# Shaping an antibody against a TIGR00725 family protein

A tryptophan is the landmark of this site on a TIGR00725 family protein, a largely helical surface rich in charged side chains. The binder is an antibody Fv.

Target sequence: MRKVIVSIIGPSQPSKEVAETAYQVGKLVGARGWVLLSGGRTGVAEWASRGAKESGGLTVGVLPEATPESANPYIDIAIPSGMHEARNFIVVNAADAVIAIGTSFGTISEMAMALRIGKFMVGLHIPKPFILPVREVDSPEEAVSIVAEYLEGRKR

Starting binder: VH: QVQLQQSGAELVRAGSSVKMSCKASGYTFTKHEINWVKQRPGQGLEWIGYIFPGNDATSYNEKFKGKTTLTVDRSSSTAYMQLRSLTSEDAAVYFCARYSYKKEKKKIFALDSWGQGTTLTVSS VL: DIQMTQTTSSLSASLGDRVTISCRASQDVIAFVNWYQQKPDGTVKLLIYYTSNLFSGVPSRFSGSGSGTDYSLTISNLEHEDIATYFCQQSFSFDRTFGGGTKLEIK

Folding the sequences together gives this model.
Amino acid sequence: MRKVIVSIIGPSQPSKEVAETAYQVGKLVGARGWVLLSGGRTGVAEWASRGAKESGGLTVGVLPEATPESANPYIDIAIPSGMHEARNFIVVNAADAVIAIGTSFGTISEMAMALRIGKFMVGLHIPKPFILPVREVDSPEEAVSIVAEYLEGRKR
Amino acid sequence: QVQLQQSGAELVRAGSSVKMSCKASGYTFTKHEINWVKQRPGQGLEWIGYIFPGNDATSYNEKFKGKTTLTVDRSSSTAYMQLRSLTSEDAAVYFCARYSYKKEKKKIFALDSWGQGTTLTVSS
Amino acid sequence: DIQMTQTTSSLSASLGDRVTISCRASQDVIAFVNWYQQKPDGTVKLLIYYTSNLFSGVPSRFSGSGSGTDYSLTISNLEHEDIATYFCQQSFSFDRTFGGGTKLEIK
Repeated sequence: MRKVIVSIIGPSQPSKEVAETAYQVGKLVGARGWVLLSGGRTGVAEWASRGAKESGGLTVGVLPEATPESANPYIDIAIPSGMHEARNFIVVNAADAVIAIGTSFGTISEMAMALRIGKFMVGLHIPKPFILPVREVDSPEEAVSIVAEYLEGRKR
Repeated sequence: QVQLQQSGAELVRAGSSVKMSCKASGYTFTKHEINWVKQRPGQGLEWIGYIFPGNDATSYNEKFKGKTTLTVDRSSSTAYMQLRSLTSEDAAVYFCARYSYKKEKKKIFALDSWGQGTTLTVSS
Repeated sequence: DIQMTQTTSSLSASLGDRVTISCRASQDVIAFVNWYQQKPDGTVKLLIYYTSNLFSGVPSRFSGSGSGTDYSLTISNLEHEDIATYFCQQSFSFDRTFGGGTKLEIK
């Protein structure tokens, strides 16, 4: 039975509000028994991974480096890609659904990749107006509920 | 056994600062955050903030930003809290407490070990 | 920003009684609620974590339950050593807010 993978994308240097959102999303993802996947480094990736761990979830990081040492402390499975920024495609492509939290150039590029390949994605802390057609929601609970509805519809 | 031993009672003049300590033993200091909690006389518990000794990451309750600085000395397994610009509102008992995220069978995500508290009295 | 409310500030009961202490969160905290005991000498101990898990060394007469916004601590067969103040706490958000406490006295 293959586990559901939810990828979390977001800035490496988030504001406190964005970091708090990532932490709460992580807890909700972990509580659902979904695997939380991220770039495995700092910021949103780290806070979401911590949240998932606190809920008993499994965390995976796809790292830009060829060795696992740069993984944040909350990664159970570190995958050292050696691909640098190109590894961002793996983070997006492996997902059954994507939750984007905040924006940065790196995060916007991952949003564009997700849209390009047709991944289901919801966003939190997305500026308005925003040039990409990202479905924005207002809370961590809403984001995870919408992902759950999507995934349940796929099982049918 | 996990123990958090806090420094002794302090009597400090208003307007000055104080630094209190919390010495940890019985576990790997760098793997668990230390939280600090304030309790004014006859009042409840108020969360101040935490520090993660492994990388010095901190988070503060907004009410205590600018008032409080959390630090650690990894070589002595000791956490410190500094309070500055003391007023009568700062007179309280201050606790340190460990937040655990063990990976093993029974994950405890709570303040599972508490120090005995440090009483701060502020004189005018 | 998550507030934890314990509407009962003090409670008086007899030895052997069963008491329930309530705690309400201002939003869903998905079972991230802990319970702490503060003895009259000021010492604080963890009792229950993640709503219903009994911490090591805590007597089995203590139990926790709840979901969503509503949580409770139950003490069955009260003993004299249970004289204390009991605090709930949410750990869903960064600000690990405590309830106001419920002081338990034995008649």

All structures and binding outcomes here are computational estimates, and none has been measured. Binder residues carry H: or L: for the heavy or light chain and are numbered sequentially along each chain. Residues without a prefix belong to the target. Each variant is compared with the current lead, initially the starting binder.

## 1. Position H:33

Q: Say we put aspartate in place of H:Glu33, in CDR-H1. Is the prediction a gain, a loss or no real change?

A: No real change, and the lead stays. Both acids form a salt bridge with Arg50, so the shorter reach seems sufficient.

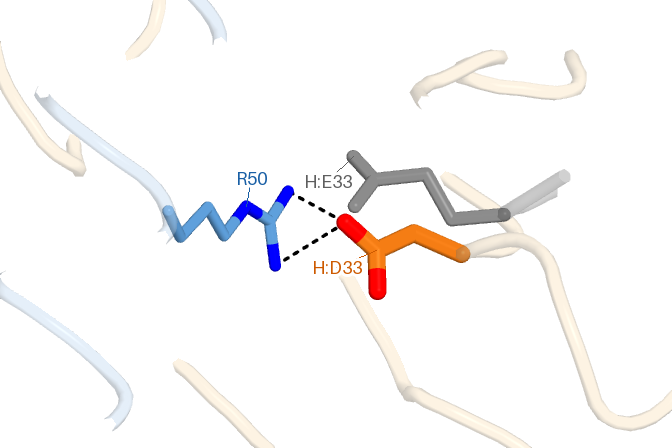
Aspartate in place of H:Glu33 beside Arg50, with the old side chain gray, the new one orange and the target blue. Only one of the repeated predictions is pictured each time, with dashes for its possible hydrogen bonds; the text follows the consensus of the predictions, so the two can differ.

## 2. Position H:106

Q: Would glutamine in place of H:Lys106, in CDR-H3, make a stronger or weaker predicted binder?

A: Weaker, it seems, so it is dropped. The mutation removes a positive charge, but neither residue touches the target consistently, and the contacts offer no explanation.

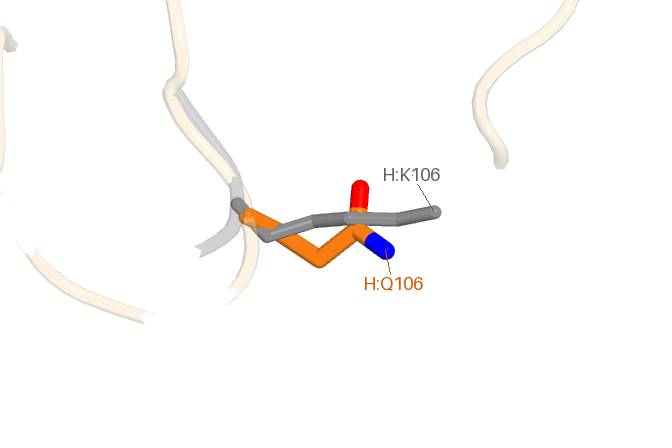
Glutamine in place of H:Lys106, with no target residue near enough to draw.

## 3. Position L:94

Q: What is the predicted outcome of isoleucine in place of L:Phe94, in CDR-L3?

A: Improved binding, and this becomes the current lead. Phenylalanine lies against Lys16, Ala19, Glu20, Tyr23 and Trp47. Isoleucine keeps all but Lys16, along with the backbone hydrogen bond to Glu20. Elsewhere, H:Tyr99 stops nestling against Glu54, and L:Arg96 nears the like-charged Lys27. Neither shift looks helpful, so the branched side chain may simply fit this patch better.

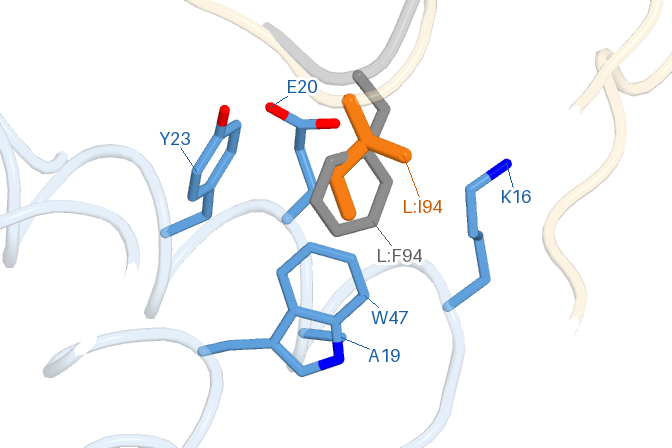
Isoleucine in place of L:Phe94 among Lys16, Ala19, Glu20, Tyr23 and Trp47.

## 4. Position L:30

Q: Is modelled binding worse or better with serine in place of L:Ile30, in CDR-L1?

A: Worse, so isoleucine stays. Serine trades contact with Lys27 and Leu28 for a hydrogen bond to Glu141, and the pose shifts. H:Tyr50 gains a hydrogen bond to Arg50, but L:Phe92 loses its backbone bond to Lys27, L:Phe32 leaves Glu54, and H:Glu33 approaches that same acid. The nonpolar contact probably helps hold the light chain in position.

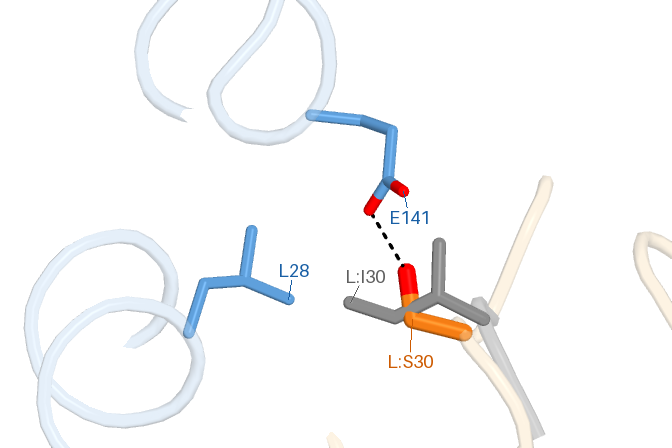
Serine in place of L:Ile30 near Leu28 and Glu141, with the old binder laid onto the new pose.

## 5. Position H:106

Q: Suppose glutamine were in place of H:Lys106, now alongside L:Ile94. Would we expect a poorer binder?

A: No, about as good as before, and the lead is unchanged. Again neither residue makes lasting contact, though H:Tyr101 parts from Lys53. The same mutation can evidently fare differently in another background.

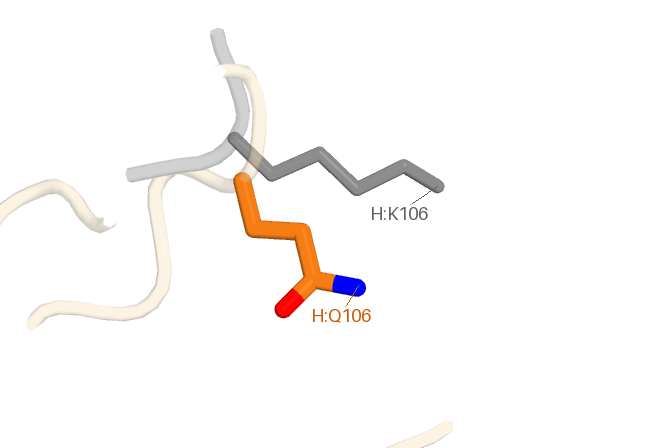
Glutamine in place of H:Lys106, with no target residue close enough to show.

## 6. Position L:32

Q: How does tyrosine in place of L:Phe32, in CDR-L1, affect the computed favourability of binding?

A: It falls sharply, and the variant is dropped. Phenylalanine rests against Lys27, Glu54 and Ser55, whereas the tyrosine variant cannot be placed reliably. The added hydroxyl may lack room or a partner, though that is only an inference.

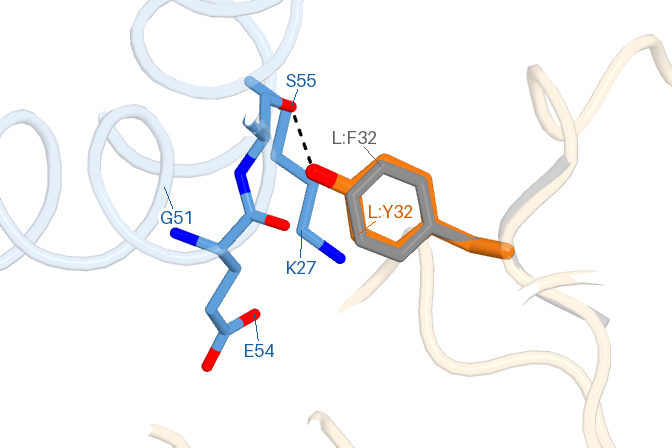
Tyrosine in place of L:Phe32 near Lys27, Gly51, Glu54 and Ser55.

## 7. Position H:107

Q: Say we put leucine in place of H:Lys107, in CDR-H3. Predicted gain, loss or no real change?

A: A large loss, so lysine stays. It sits near the like-charged Lys53, and removing that repulsion might look useful. Yet the leucine variant has no trustworthy binding arrangement, a result the contacts do not explain.

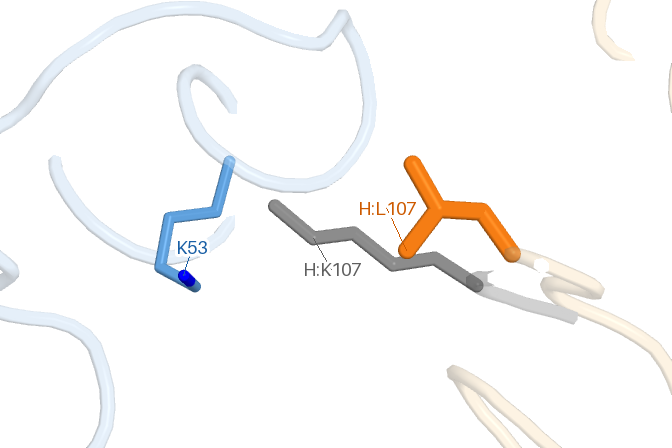
Leucine in place of H:Lys107 near Lys53, with the variant laid onto the earlier pose.

## 8. Position L:32

Q: Would threonine in place of L:Phe32 give a stronger or weaker predicted binder?

A: Weaker, it seems, and the lead holds. Threonine only grazes Lys27, giving up Glu54 and Ser55, while L:Phe92 loses its backbone bond to Lys27. New contacts, including a backbone bond from L:Ser91 to Tyr23, apparently fail to compensate. Together with the tyrosine result, this suggests a space suited to a plain nonpolar ring.

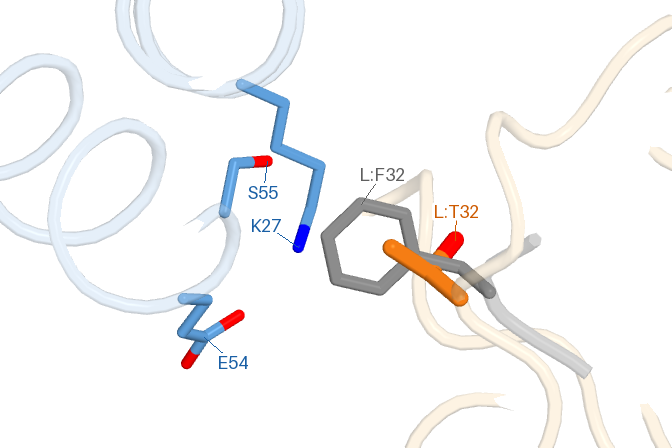
Threonine in place of L:Phe32 near Lys27, Glu54 and Ser55.

## 9. Position L:94

Q: What binding outcome is computed for valine in place of L:Ile94?

A: Badly impaired binding, so isoleucine remains. It touches Ala19, Glu20, Tyr23 and Trp47, while the valine variant finds no convincing pose. This patch seems particular about size: phenylalanine is workable, isoleucine fits better, and one carbon fewer may leave it underfilled.

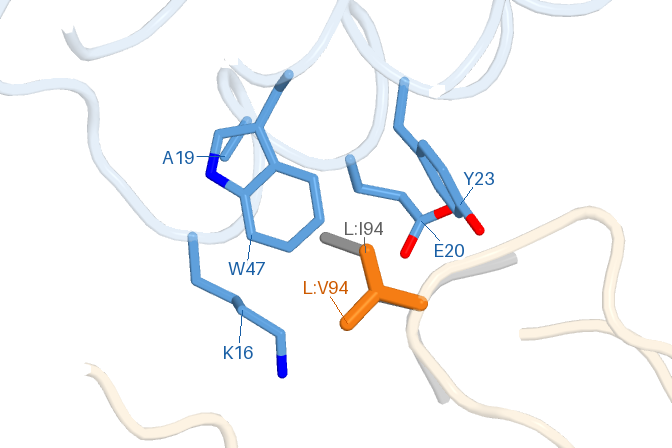
Valine in place of L:Ile94 near Lys16, Ala19, Glu20, Tyr23 and Trp47, laid onto the earlier pose.

## 10. Position L:95

Q: Is predicted binding worse or better with serine in place of L:Asp95, in CDR-L3?

A: Far worse, and aspartate is kept. In the lead it forms a salt bridge with Lys16. Serine cannot supply that charge, which may be why this variant's placement becomes uncertain.

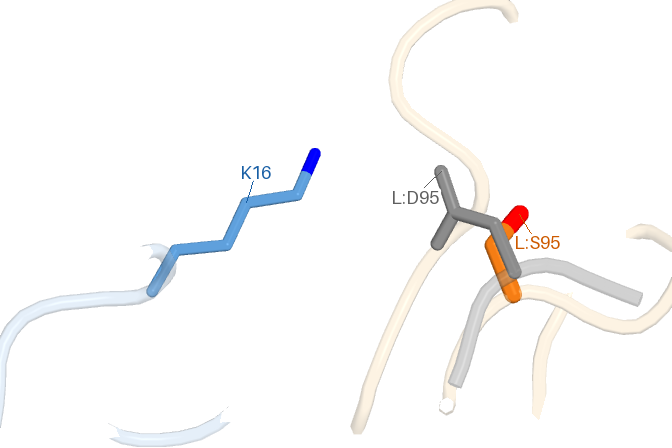
Serine in place of L:Asp95 near Lys16.

## 11. Position H:99

Q: Suppose valine were in place of H:Tyr99, in CDR-H3. Would the modelled binder be poorer?

A: No, about as good, so the lead stands. Tyrosine's hydrogen bond to Glu54 disappears, and valine makes no persistent contact. However, L:Arg96 now forms a salt bridge with Glu54, H:Tyr50 hydrogen-bonds to Arg50, and H:Phe52 meets Pro73. These additions may offset the loss.

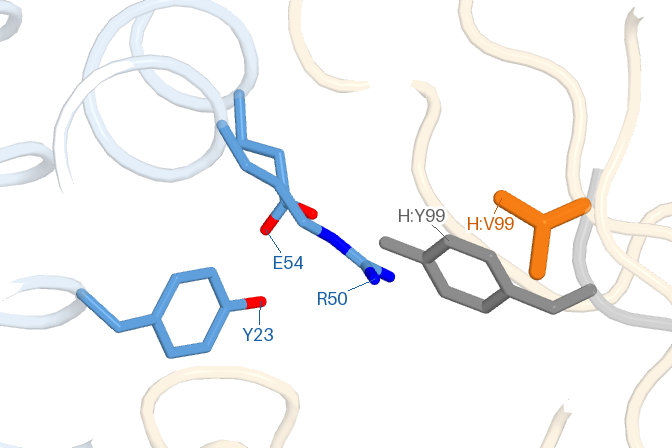
Valine in place of H:Tyr99 near Tyr23, Arg50 and Glu54.

## 12. Position H:99

Q: How does phenylalanine in place of H:Tyr99 affect the predicted favourability of binding?

A: It drops steeply, and tyrosine stays. No dependable pose emerges. Losing the hydrogen bond to Glu54 cannot be the whole reason, since valine loses it too. Perhaps the ring keeps other partners from Glu54 while offering no hydroxyl of its own.

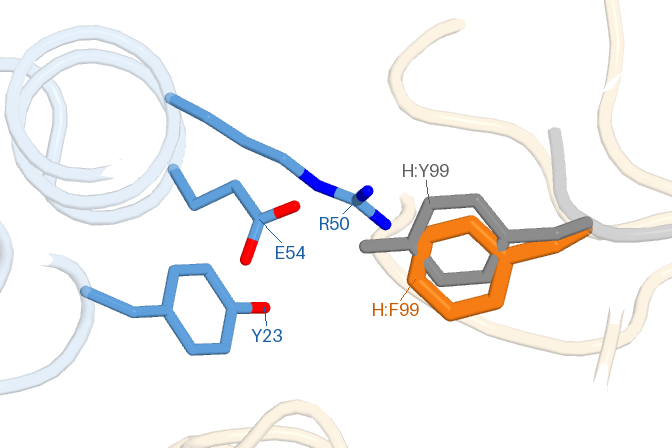
Phenylalanine in place of H:Tyr99 near Tyr23, Arg50 and Glu54, laid onto the earlier pose.

## 13. Position H:108

Q: Say we put glycine in place of H:Ile108, in CDR-H3. Do we expect a gain, a loss or no real change?

A: A gain, making this the current lead. Isoleucine has no regular target contact, but glycine forms a backbone-to-backbone hydrogen bond with Glu54. H:Tyr99 settles against Glu54 again, and H:Phe52 reaches Pro73. Glycine's flexibility plausibly lets the loop approach more closely.

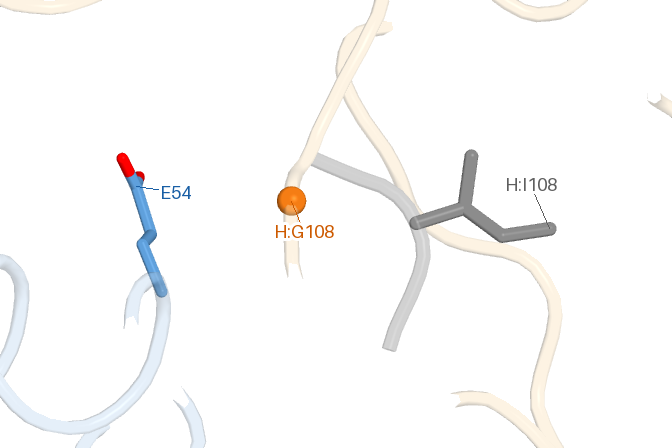
Glycine in place of H:Ile108 beside Glu54, with the old binder laid onto the new pose.

## 14. Position L:95

Q: Would proline in place of L:Asp95 make a stronger or weaker predicted binder?

A: Much weaker, it seems, so it is set aside. The variant cannot be positioned with confidence. Proline constrains the backbone, but it also shares serine's inability to form the salt bridge with Lys16, making the missing charge the simpler explanation.

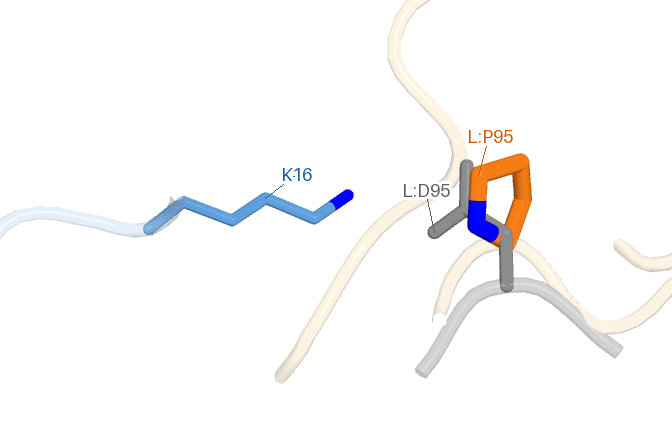
Proline in place of L:Asp95 near Lys16, laid onto the earlier pose.

## 15. Position H:109

Q: What is the predicted outcome of glycine in place of H:Phe109, in CDR-H3?

A: Improved binding, and the mutation is carried forward. Phenylalanine leans on Glu54, while glycine has no sustained contact. H:Tyr101 now lies against Glu54, and H:Phe52 leaves Pro73. Removing the ring may let the loop settle more comfortably around Glu54.

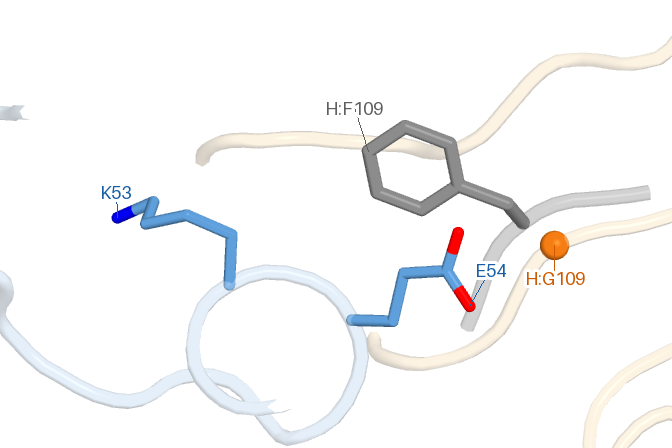
Glycine in place of H:Phe109 near Lys53 and Glu54.

## What this target wants

The best design combines L:Ile94, H:Gly108 and H:Gly109. It is predicted to bind far better than the starting binder, with a confidently modelled interface.

Final binder: VH: QVQLQQSGAELVRAGSSVKMSCKASGYTFTKHEINWVKQRPGQGLEWIGYIFPGNDATSYNEKFKGKTTLTVDRSSSTAYMQLRSLTSEDAAVYFCARYSYKKEKKKGGALDSWGQGTTLTVSS VL: DIQMTQTTSSLSASLGDRVTISCRASQDVIAFVNWYQQKPDGTVKLLIYYTSNLFSGVPSRFSGSGSGTDYSLTISNLEHEDIATYFCQQSFSIDRTFGGGTKLEIK

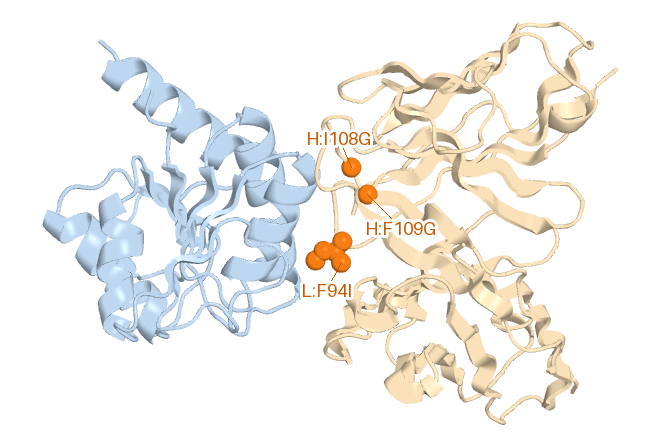
The final complex, with the target pale blue, the binder pale orange and the mutated side chains as orange spheres.

On the light chain, the predictions favor isoleucine at L:94 against Tyr23 and Trp47, and an acid at L:95 for Lys16. Around Lys27 they favor nonpolar L:Ile30 and L:Phe32, with backbone hydrogen bonds from L:Ser91 and L:Phe92.

On the heavy chain, they favor an acid of either length at H:33 for Arg50. Near Glu54, they favor glycines at H:108 and H:109, in a loop that also brings H:Tyr99 and H:Tyr101 against that residue.

They argue against small polar residues at L:30 or L:32, tyrosine at L:32, valine at L:94 and loss of the charge at L:95. Phenylalanine at H:99 and leucine at H:107 are also best avoided, however sensible they look on paper.